# Design review: a minibinder against the DUF7079 family protein from Motilimonas

The target is a DUF7079 family protein from Motilimonas.

Target sequence: MENKLQQASFDYQHCYSVWQLLSELYLDNELEQQTLVYLAQRLKNTEFSLVQLEQMLLTQVHPVLHWNLLSVAGEWTYFEATSLQDAINDYLTEQQSVRGKLKHLVTWPWRRYSQTLVSQDWLRVKALYEDLKP

Starting binder, a 67-residue minibinder: SEEEEAEIRRIRFKLRRLRGVVEYFGMPPEIAEGFDFLYNAPDDAFRDPAIRAFYRAVIEGIAERLR

A model of the two together, with the target as the first chain:
């Protein structure tokens, strides 16, 4: 327990800002160019490479937030930070179990297809990220 | 109101986003017909609370199909 709390506390600081930035792709608002530029700038200022950010998107954020694409909670214009952190941490904890791994395997069709619903915006963010100076 | 217009914009965006989902996965006929109606409805239709309730029911039907 103490190991998980210490590890979670340190990892949370770096991961939380990335999770929050990436969550913008899952809101019910069309992302305008200036928002995509802001996201790219904020992501460039993290210590994570683009490859790492894409892995975080596909393995940590998307498995949780792709269900929001089927939610009718349209009054949400942002993800509340504590709820987002809890949801992703619960998912990552669940993935440590055999049952969680099996659930992940059998729910793949919607999870895979829904990547295409955010992929254009993500590609635009990546291109903007690449255009920024190191 | 600005809140109502923002909600209508979110509904329109979500319908655009889910068009491909409905086509790719297929839906029960009543959900597919309801989605088509909503997709082609003018923005003003969504000022009617009954239409917004129908929208929510159709989205829930899509979610049930995909669970």
């Amino acid at each position: 327990m103490e190991n998980k709390l210490q590890q979670a506390s340190f990892d949370y600081q770096h991961c939380y800002s990335v999770w929050q930035l990436l969550s913008e792709l899952y809101l019910d608002n069309e992302l305008e160019q200036q928002t995509l530029v802001y996201l790219a700038q904020r992501l460039k200022n993290t210590e994570f490479s683009l490859v790492q950010l894409e892995q975080m998107l596909l393995t940590q954020v998307h498995p949780v937030l792709h269900w929001n694409l089927l939610s009718v909670a349209g009054e949400w214009t942002y993800f509340e930070a504590t709820s987002l952190q809890d949801a992703i941490n619960d998912y990552l904890t669940e993935q440590q179990s055999v049952r969680g791994k099996l659930k992940h395997l059998v729910t793949w069709p919607w999870r895979r297809y829904s990547q295409t619903l955010v992929s254009q915006d993500w590609l635009r963010v990546k291109a903007l990220y690449e255009d920024l100076k190191p | 109101s600005e809140e109502e217009e923002a909600e209508i914009r979110r509904i329109r965006f979500k319908l655009r986003r889910l068009r491909g989902v409905v086509e790719y996965f297929g839906m029960p006929p009543e959900i597919a017909e309801g989605f088509d109606f909503l997709y082609n409805a003018p923005d003003d239709a969504f000022r009617d609370p009954a239409i917004r309730a129908f929208y929510r029911a159709v989205i829930e039907g899509i979610a049930e199909r995909l669970r």

All structures and binding outcomes here are computed, not measured, so experiments could disagree with them.

1. F13L, R67H. This mutant is predicted to be a far weaker binder than the current lead, which is the starting design. In the lead, the binder's F13, on helix 1, lies against the target's D28, N29 and E30, while R67, at the C-terminal end, only grazes the target's W67. With both mutations the model can no longer place the binder on the target with confidence, so no new contacts can be read. Leucine is smaller than phenylalanine and has no ring, which probably leaves the loop at D28 to E30 less well covered. The starting design remains the lead.

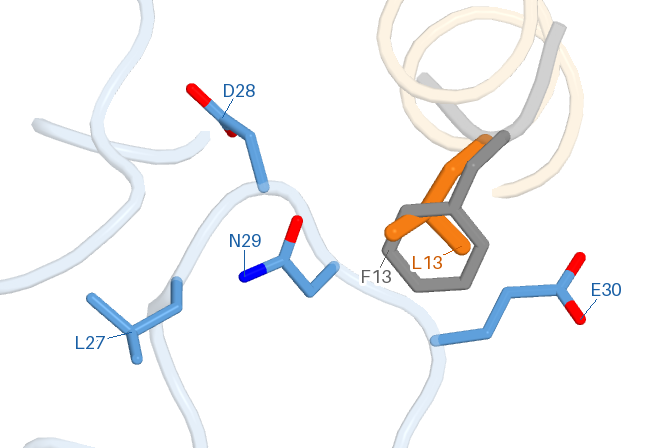
Close-up of F13L, with the old side chain in gray, the new one in orange and the target's L27, D28, N29 and E30 in blue. In every panel, a dashed line is a polar contact in that particular model; a bond that most other predictions lack is treated as absent in the text.

2. V21I, A63V. When introduced together into the current lead, these mutations are predicted to impair binding severely. V21, on helix 1, sits among the target's W110, Y113 and L117; A63, on helix 4, rests on the target's L70. Both replacements are nonpolar but larger, and the predicted placement becomes unreliable. A likely reason is that these close-packed spots have little room for extra bulk, though the pair does not show which mutation matters more. Neither is kept.

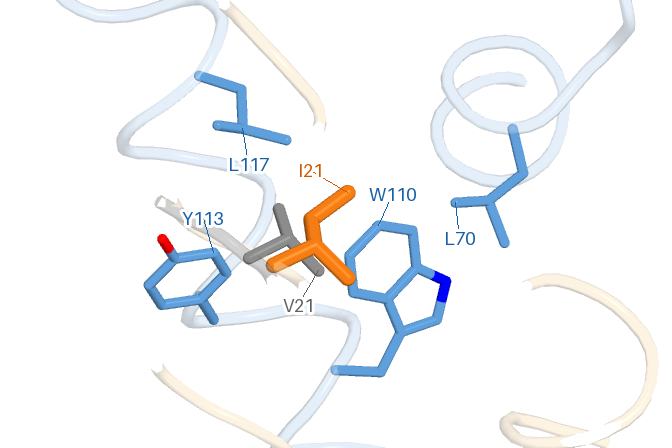
Close-up of V21I, with the target's L70, W110, Y113 and L117.

3. R17A, F25G. Computed against the current lead, the outcome is strongly negative for binding. Both residues are on helix 1. R17 hydrogen-bonds through its side chain to the backbone of the target's L25 and L27 and also lies along L69 and L117. F25 fills a place beside P109, W110 and Y113. Alanine cannot make R17's hydrogen bonds and glycine has no side chain to replace the ring, which may be why the model finds no dependable pose. The lead is unchanged.

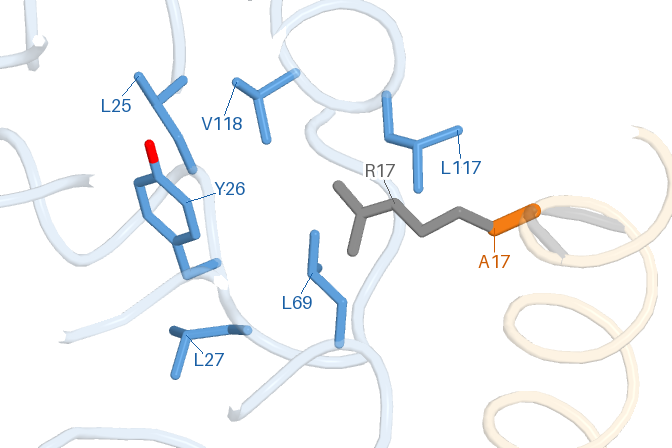
Close-up of R17A, laid onto the earlier design's pose, with the target's L25, Y26, L27, L69, L117 and V118.

4. V21P, F25P. Against the target, this mutant is predicted to perform far worse than the current lead. The two positions are one helical turn apart on helix 1, and both face W110 and Y113 of the target; V21 also reaches L117, and F25 reaches P109. After the change the binder has no trustworthy placement. Proline fits poorly inside a helix, so the likely problem is damage to the helix as well as lost side chains. Both mutations are dropped.

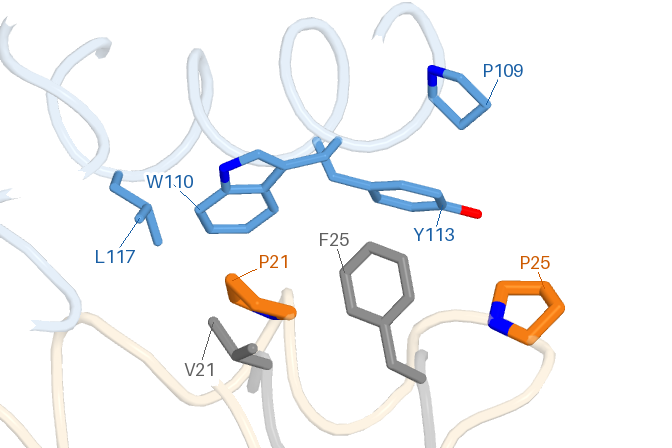
Close-up of V21P and F25P, with the target's P109, W110, Y113 and L117.

5. F13L, Y24F. The double mutant is modelled as a much weaker binder than the current lead. F13 covers the target's D28, N29 and E30 from helix 1, and Y24, further along the same helix, sits against Y113. Y24F removes only a hydroxyl and keeps the ring, whereas F13L removes a ring altogether. The pose is again lost, and the missing ring at position 13 is the more likely cause, although this pair cannot prove it. The lead stands.

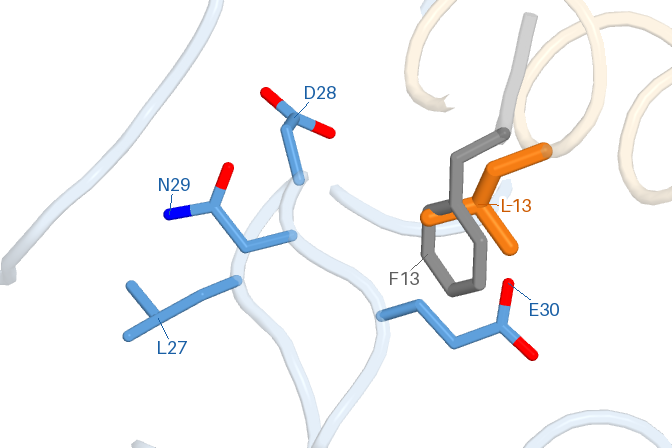
Close-up of F13L, with the target's L27, D28, N29 and E30.

6. R10Y, L18E. Introduced into the current lead, the pair is predicted to impair binding by a large margin. R10, near the start of helix 1, lies over the target's D28 and G74. L18, in the middle of that helix, makes slight contact with L69 and L70. The model cannot settle the mutant on the site. The swap takes a positive charge away from an acidic residue and puts a negative one beside two leucines, and both changes look unfavorable. Neither is carried forward.

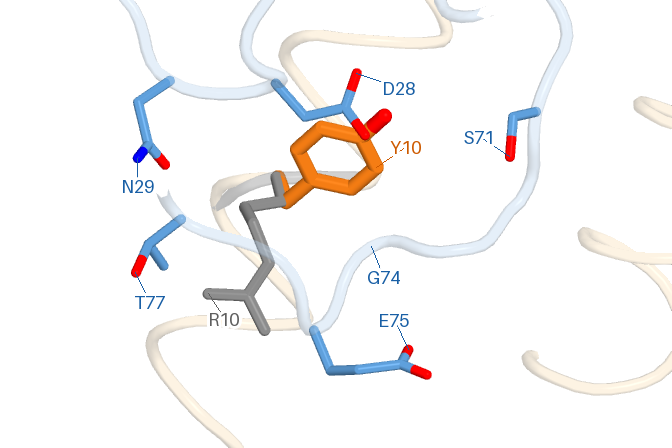
Close-up of R10Y, laid onto the earlier design's pose, with the target's D28, N29, S71, G74, E75 and T77.

7. F13V, A63G. Computed against the current lead, this mutant comes out strongly negative for binding. F13 is the helix 1 ring over the target's D28, N29 and E30; A63 is the small helix 4 residue on L70. Both side chains shrink, and the predicted pose loses its reliability. Valine probably covers too little of the loop that phenylalanine shields, while glycine gives up the methyl group that meets L70. The two effects cannot be separated, and the lead is retained.

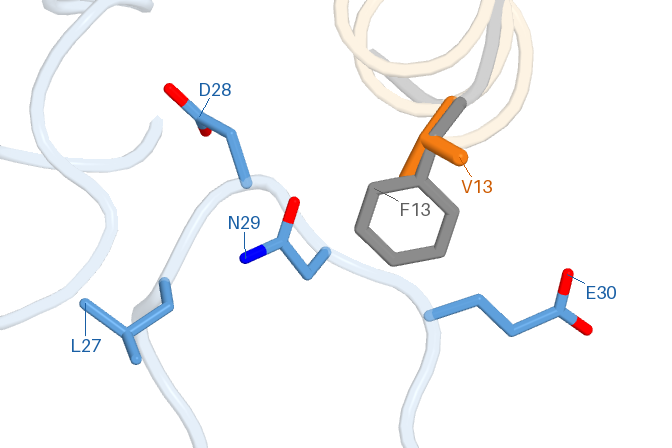
Close-up of F13V, laid onto the earlier design's pose, with the target's L27, D28, N29 and E30.

8. V21A, Y39L. Against the target, this form is expected to perform far worse than the current lead. V21 touches the target's W110, Y113 and L117 from helix 1. Y39, on helix 2, has no lasting contact with the target. No dependable pose survives the double change. The contacts do not say whether the trimmed side chain at 21 or the lost tyrosine at 39 is responsible. Both mutations are set aside.

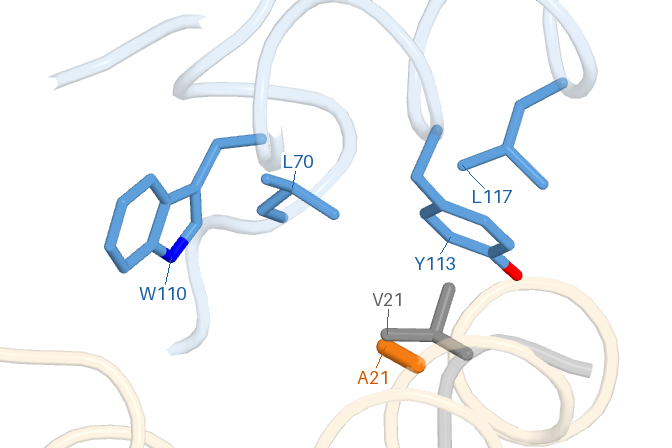
Close-up of V21A, with the target's L70, W110, Y113 and L117.

9. F13N, L18W. This mutant is predicted to be a far weaker binder than the current lead. F13 lies against the target's D28, N29 and E30, and L18, on the same helix, brushes L69 and L70. The placement becomes uncertain once both are changed. Asparagine is small and polar, so it probably cannot replace the broad ring at 13, while tryptophan brings much more bulk to 18. The lead does not change.

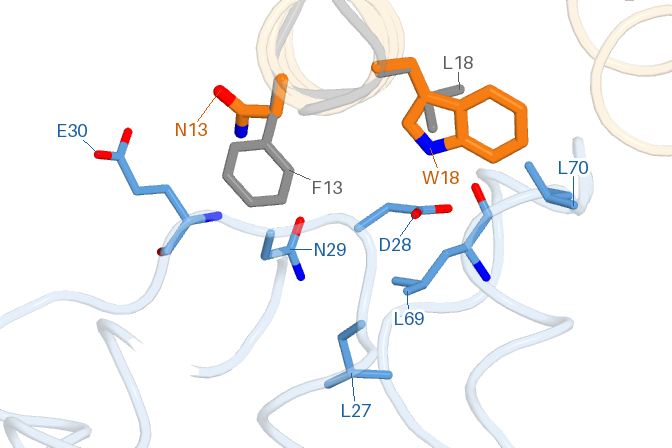
Close-up of F13N and L18W, laid onto the earlier design's pose, with the target's L27, D28, N29, E30, L69 and L70.

10. R10V, L18H. When introduced into the current lead, these mutations are predicted to impair binding heavily. R10 lies over the target's D28 and G74, and L18 makes light contact with L69 and L70. The model again fails to give a confident pose. Valine has no charge to offer D28, which is a plausible part of the loss, but histidine at 18 changes at the same time. Neither mutation is kept.

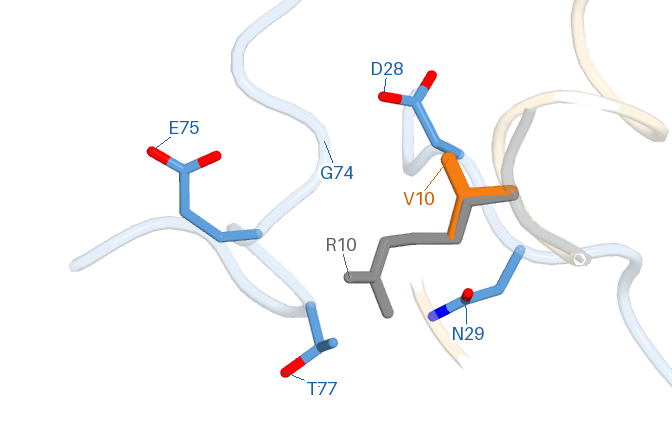
Close-up of R10V, laid onto the earlier design's pose, with the target's D28, N29, G74, E75 and T77.

11. V21L, Y24M. Computed against the current lead, the outcome is negative for binding, though this time the pose can be read. L21 still meets the target's W110 and Y113 but loses L117, and its backbone takes up a hydrogen bond to Y113 as G20's backbone gives one up. M24 stays against Y113. L18 now rests on L70 and Y55 on V72. One possible cost is that the binder's E7 comes close to the target's E75, where like charges repel. The lead stays as it was.

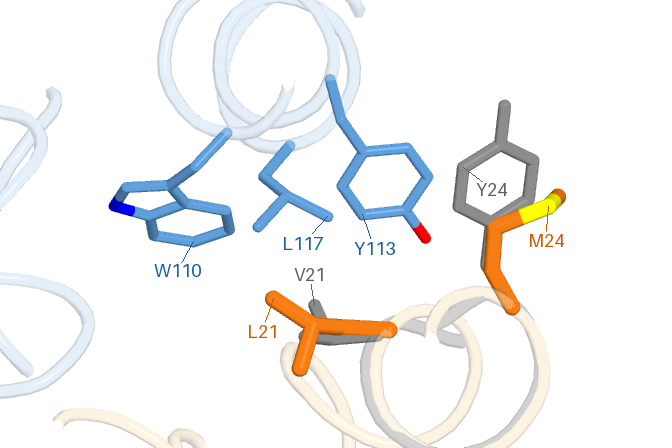
Close-up of V21L and Y24M, with the target's W110, Y113 and L117.

12. F25M, R56I. Against the target, this mutant is predicted to perform worse than the current lead. F25, on helix 1, sits beside the target's P109, W110 and Y113, and R56, on helix 4, lies on V72. Neither new side chain can be placed with confidence. Methionine is nonpolar but has no aromatic ring, which may make it a poorer partner for W110 and Y113. R56I could also contribute, so the blame stays shared. Both are discarded.

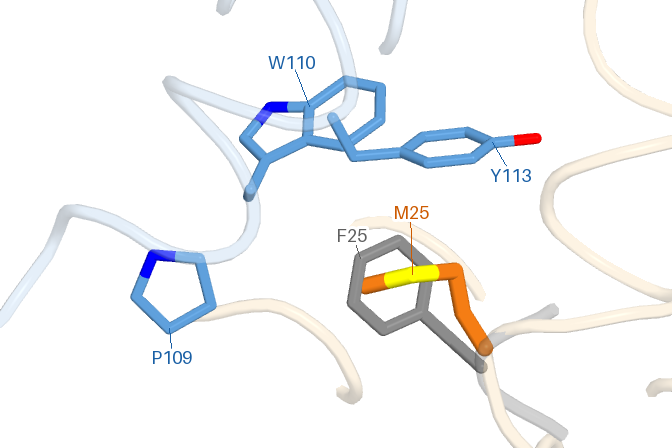
Close-up of F25M, with the target's P109, W110 and Y113.

13. E7L, V21A. The double mutant is predicted to be a stronger binder than the current lead, and it becomes the new lead. E7, near the start of helix 1, had no steady target contact; L7 now lightly touches the target's A73. A21 gives up L117 but keeps W110 and Y113, and its backbone hydrogen-bonds to Y113. Y55, on helix 4, gains a side-chain hydrogen bond to the backbone of A73. A nonpolar residue may simply suit A73 better than a charged one. V21A fared badly beside Y39L, so its partner matters. L7 and A21 are carried forward.

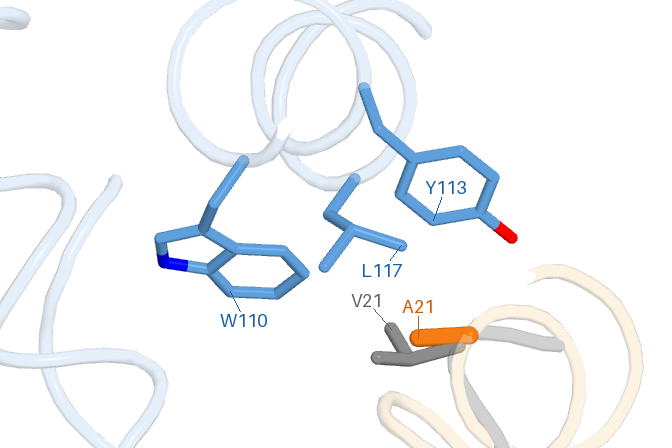
Close-up of V21A, with the target's W110, Y113 and L117.

14. F13R, A21V. Introduced into the current lead, this pair is predicted to impair binding. R13 looks well connected: it still covers the target's D28, N29 and E30, hydrogen-bonds to the backbone of D28 and N29, and forms salt bridges with E30 and D121. V21 keeps W110 and Y113 but loses the backbone hydrogen bond. Elsewhere R10 gains W76, R17 loses L117, and Y55 loses its hydrogen bond to A73. These losses may outweigh the new charge pairs, but the contacts do not settle it. F13 and A21 stay.

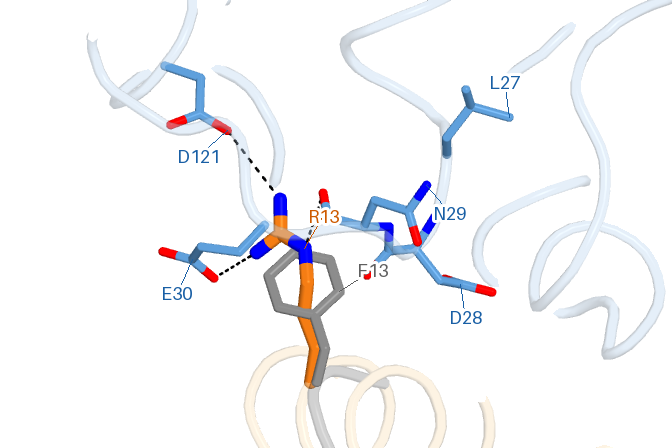
Close-up of F13R, with the target's L27, D28, N29, E30 and D121.

15. L18Y, R56W. Computed against the current lead, the result is strongly negative for binding. L18 only skims the target's L69, L70 and W110 from helix 1, and R56 rests on V72 from helix 4. With two large aromatic side chains in their place, the model has no reliable pose to offer. Extra size at 18, close to the target's surface, is a plausible difficulty, but R56W may be just as much to blame. The lead holds.

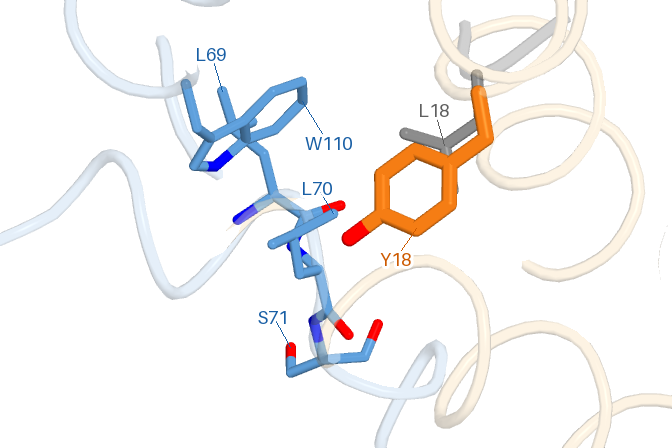
Close-up of L18Y, laid onto the earlier design's pose, with the target's L69, L70, S71 and W110.

16. E33R, Y55H. Against the target, this form is predicted to perform better than the current lead, and it takes over as lead. R33, on helix 2, has no steady contact with the target, just as E33 had none. At 55, on helix 4, tyrosine lay on V72 and hydrogen-bonded to the backbone of A73; histidine does no more than skim both. The direct contacts therefore shrink, and they do not explain the gain. R33 and H55 are both carried forward.

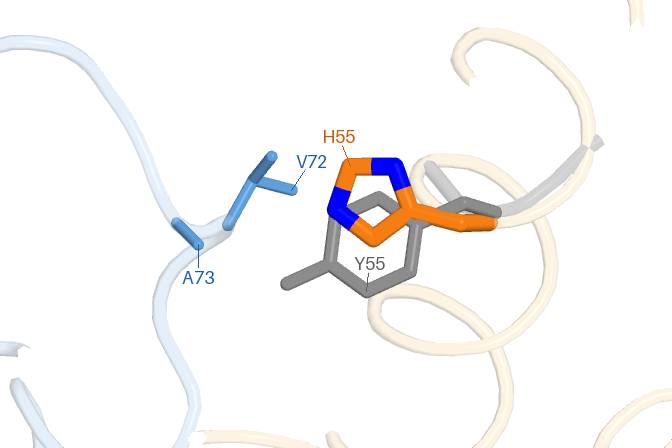
Close-up of Y55H, with the target's V72 and A73.

17. L7G, R16V. This mutant is modelled as a weaker binder than the current lead. L7 lightly touches the target's A73 and G74, and R16 lies just within reach of E30, both from helix 1. Glycine and valine have no steady target contact, and R17 loses a side-chain hydrogen bond to the backbone of L117. Removing a positive charge near E30 is a reasonable suspect, but L7G changes alongside it. L7 and R16 are retained.

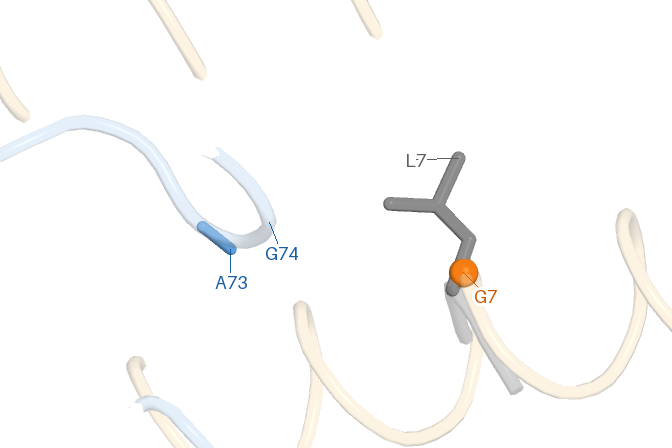
Close-up of L7G, with the target's A73 and G74.

18. F54L, E60R. When introduced into the current lead, these mutations are predicted to improve binding, and both are kept. Both positions are on helix 4, and neither original residue has a steady target contact. L54 still has none, but R60 now lies against the target's V72. R17's hydrogen bond to the backbone of L117 is lost. The long arginine side chain reaching V72 may help, although F54L is not tested apart from it.

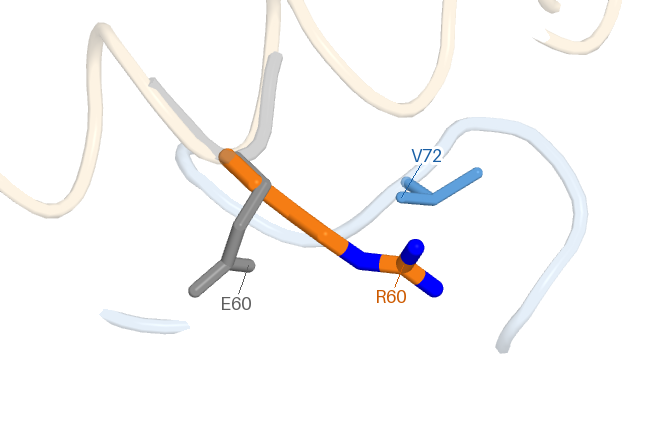
Close-up of E60R, with the target's V72.

The best design overall is this last mutant, which carries E7L, V21A, E33R, F54L, Y55H and E60R. It is predicted to bind far better than the starting design, and its interface is modelled with confidence.

Final binder sequence: SEEEEALIRRIRFKLRRLRGAVEYFGMPPEIARGFDFLYNAPDDAFRDPAIRALHRAVIRGIAERLR

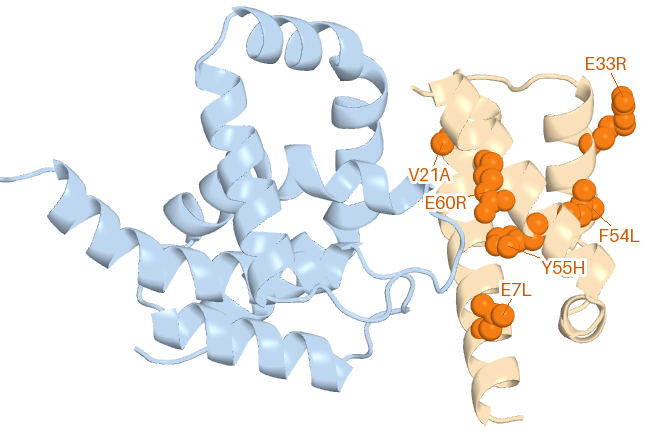
The whole final complex, with the target in pale blue, the binder in pale orange and the side chains that differ from the start as orange spheres.

What this target wants from a binder, as far as the predictions go, is a well-formed first helix with a different kind of side chain at each part of the site. Near the target's acidic loop, they favor positive charge: K14 and R16 form salt bridges with D28 and E30, and R10 lies on D28. Both replacements at R10 fare badly, though always beside a change at L18. K14 is never varied, so its importance is inferred from its contacts alone. F13 is best left as phenylalanine. Leucine, valine, asparagine and arginine all do worse there in company with other mutations, and arginine does so despite new salt bridges.

Further along the helix, R17 reaches the backbone of L25 and L27, and F25 supplies an aromatic ring beside P109, W110 and Y113. Y24 also meets Y113. Changes at these three positions are all predicted to hurt, but none is tested alone. At 21, a small residue is favored: alanine is in the best design, while isoleucine, leucine and proline accompany losses. Alanine also fails once, beside Y39L, so the preference depends on context. L18 tolerates none of the acidic, aromatic or bulky replacements tried.

On helix 4, A63 should probably stay small but not vanish to glycine, since it meets L70 closely. Arginines at 56 and 60 lie on V72, and L66, which is never varied, covers L70 and W110. At the start of helix 1, leucine at 7 looks preferable to glutamate or glycine. The gains that arrive with E33R, Y55H and F54L are not explained by target contacts, so they are worth testing singly. The main things to avoid are proline within helix 1, lost rings at 13 and 25, and the assumption that an extra salt bridge makes up for lost packing.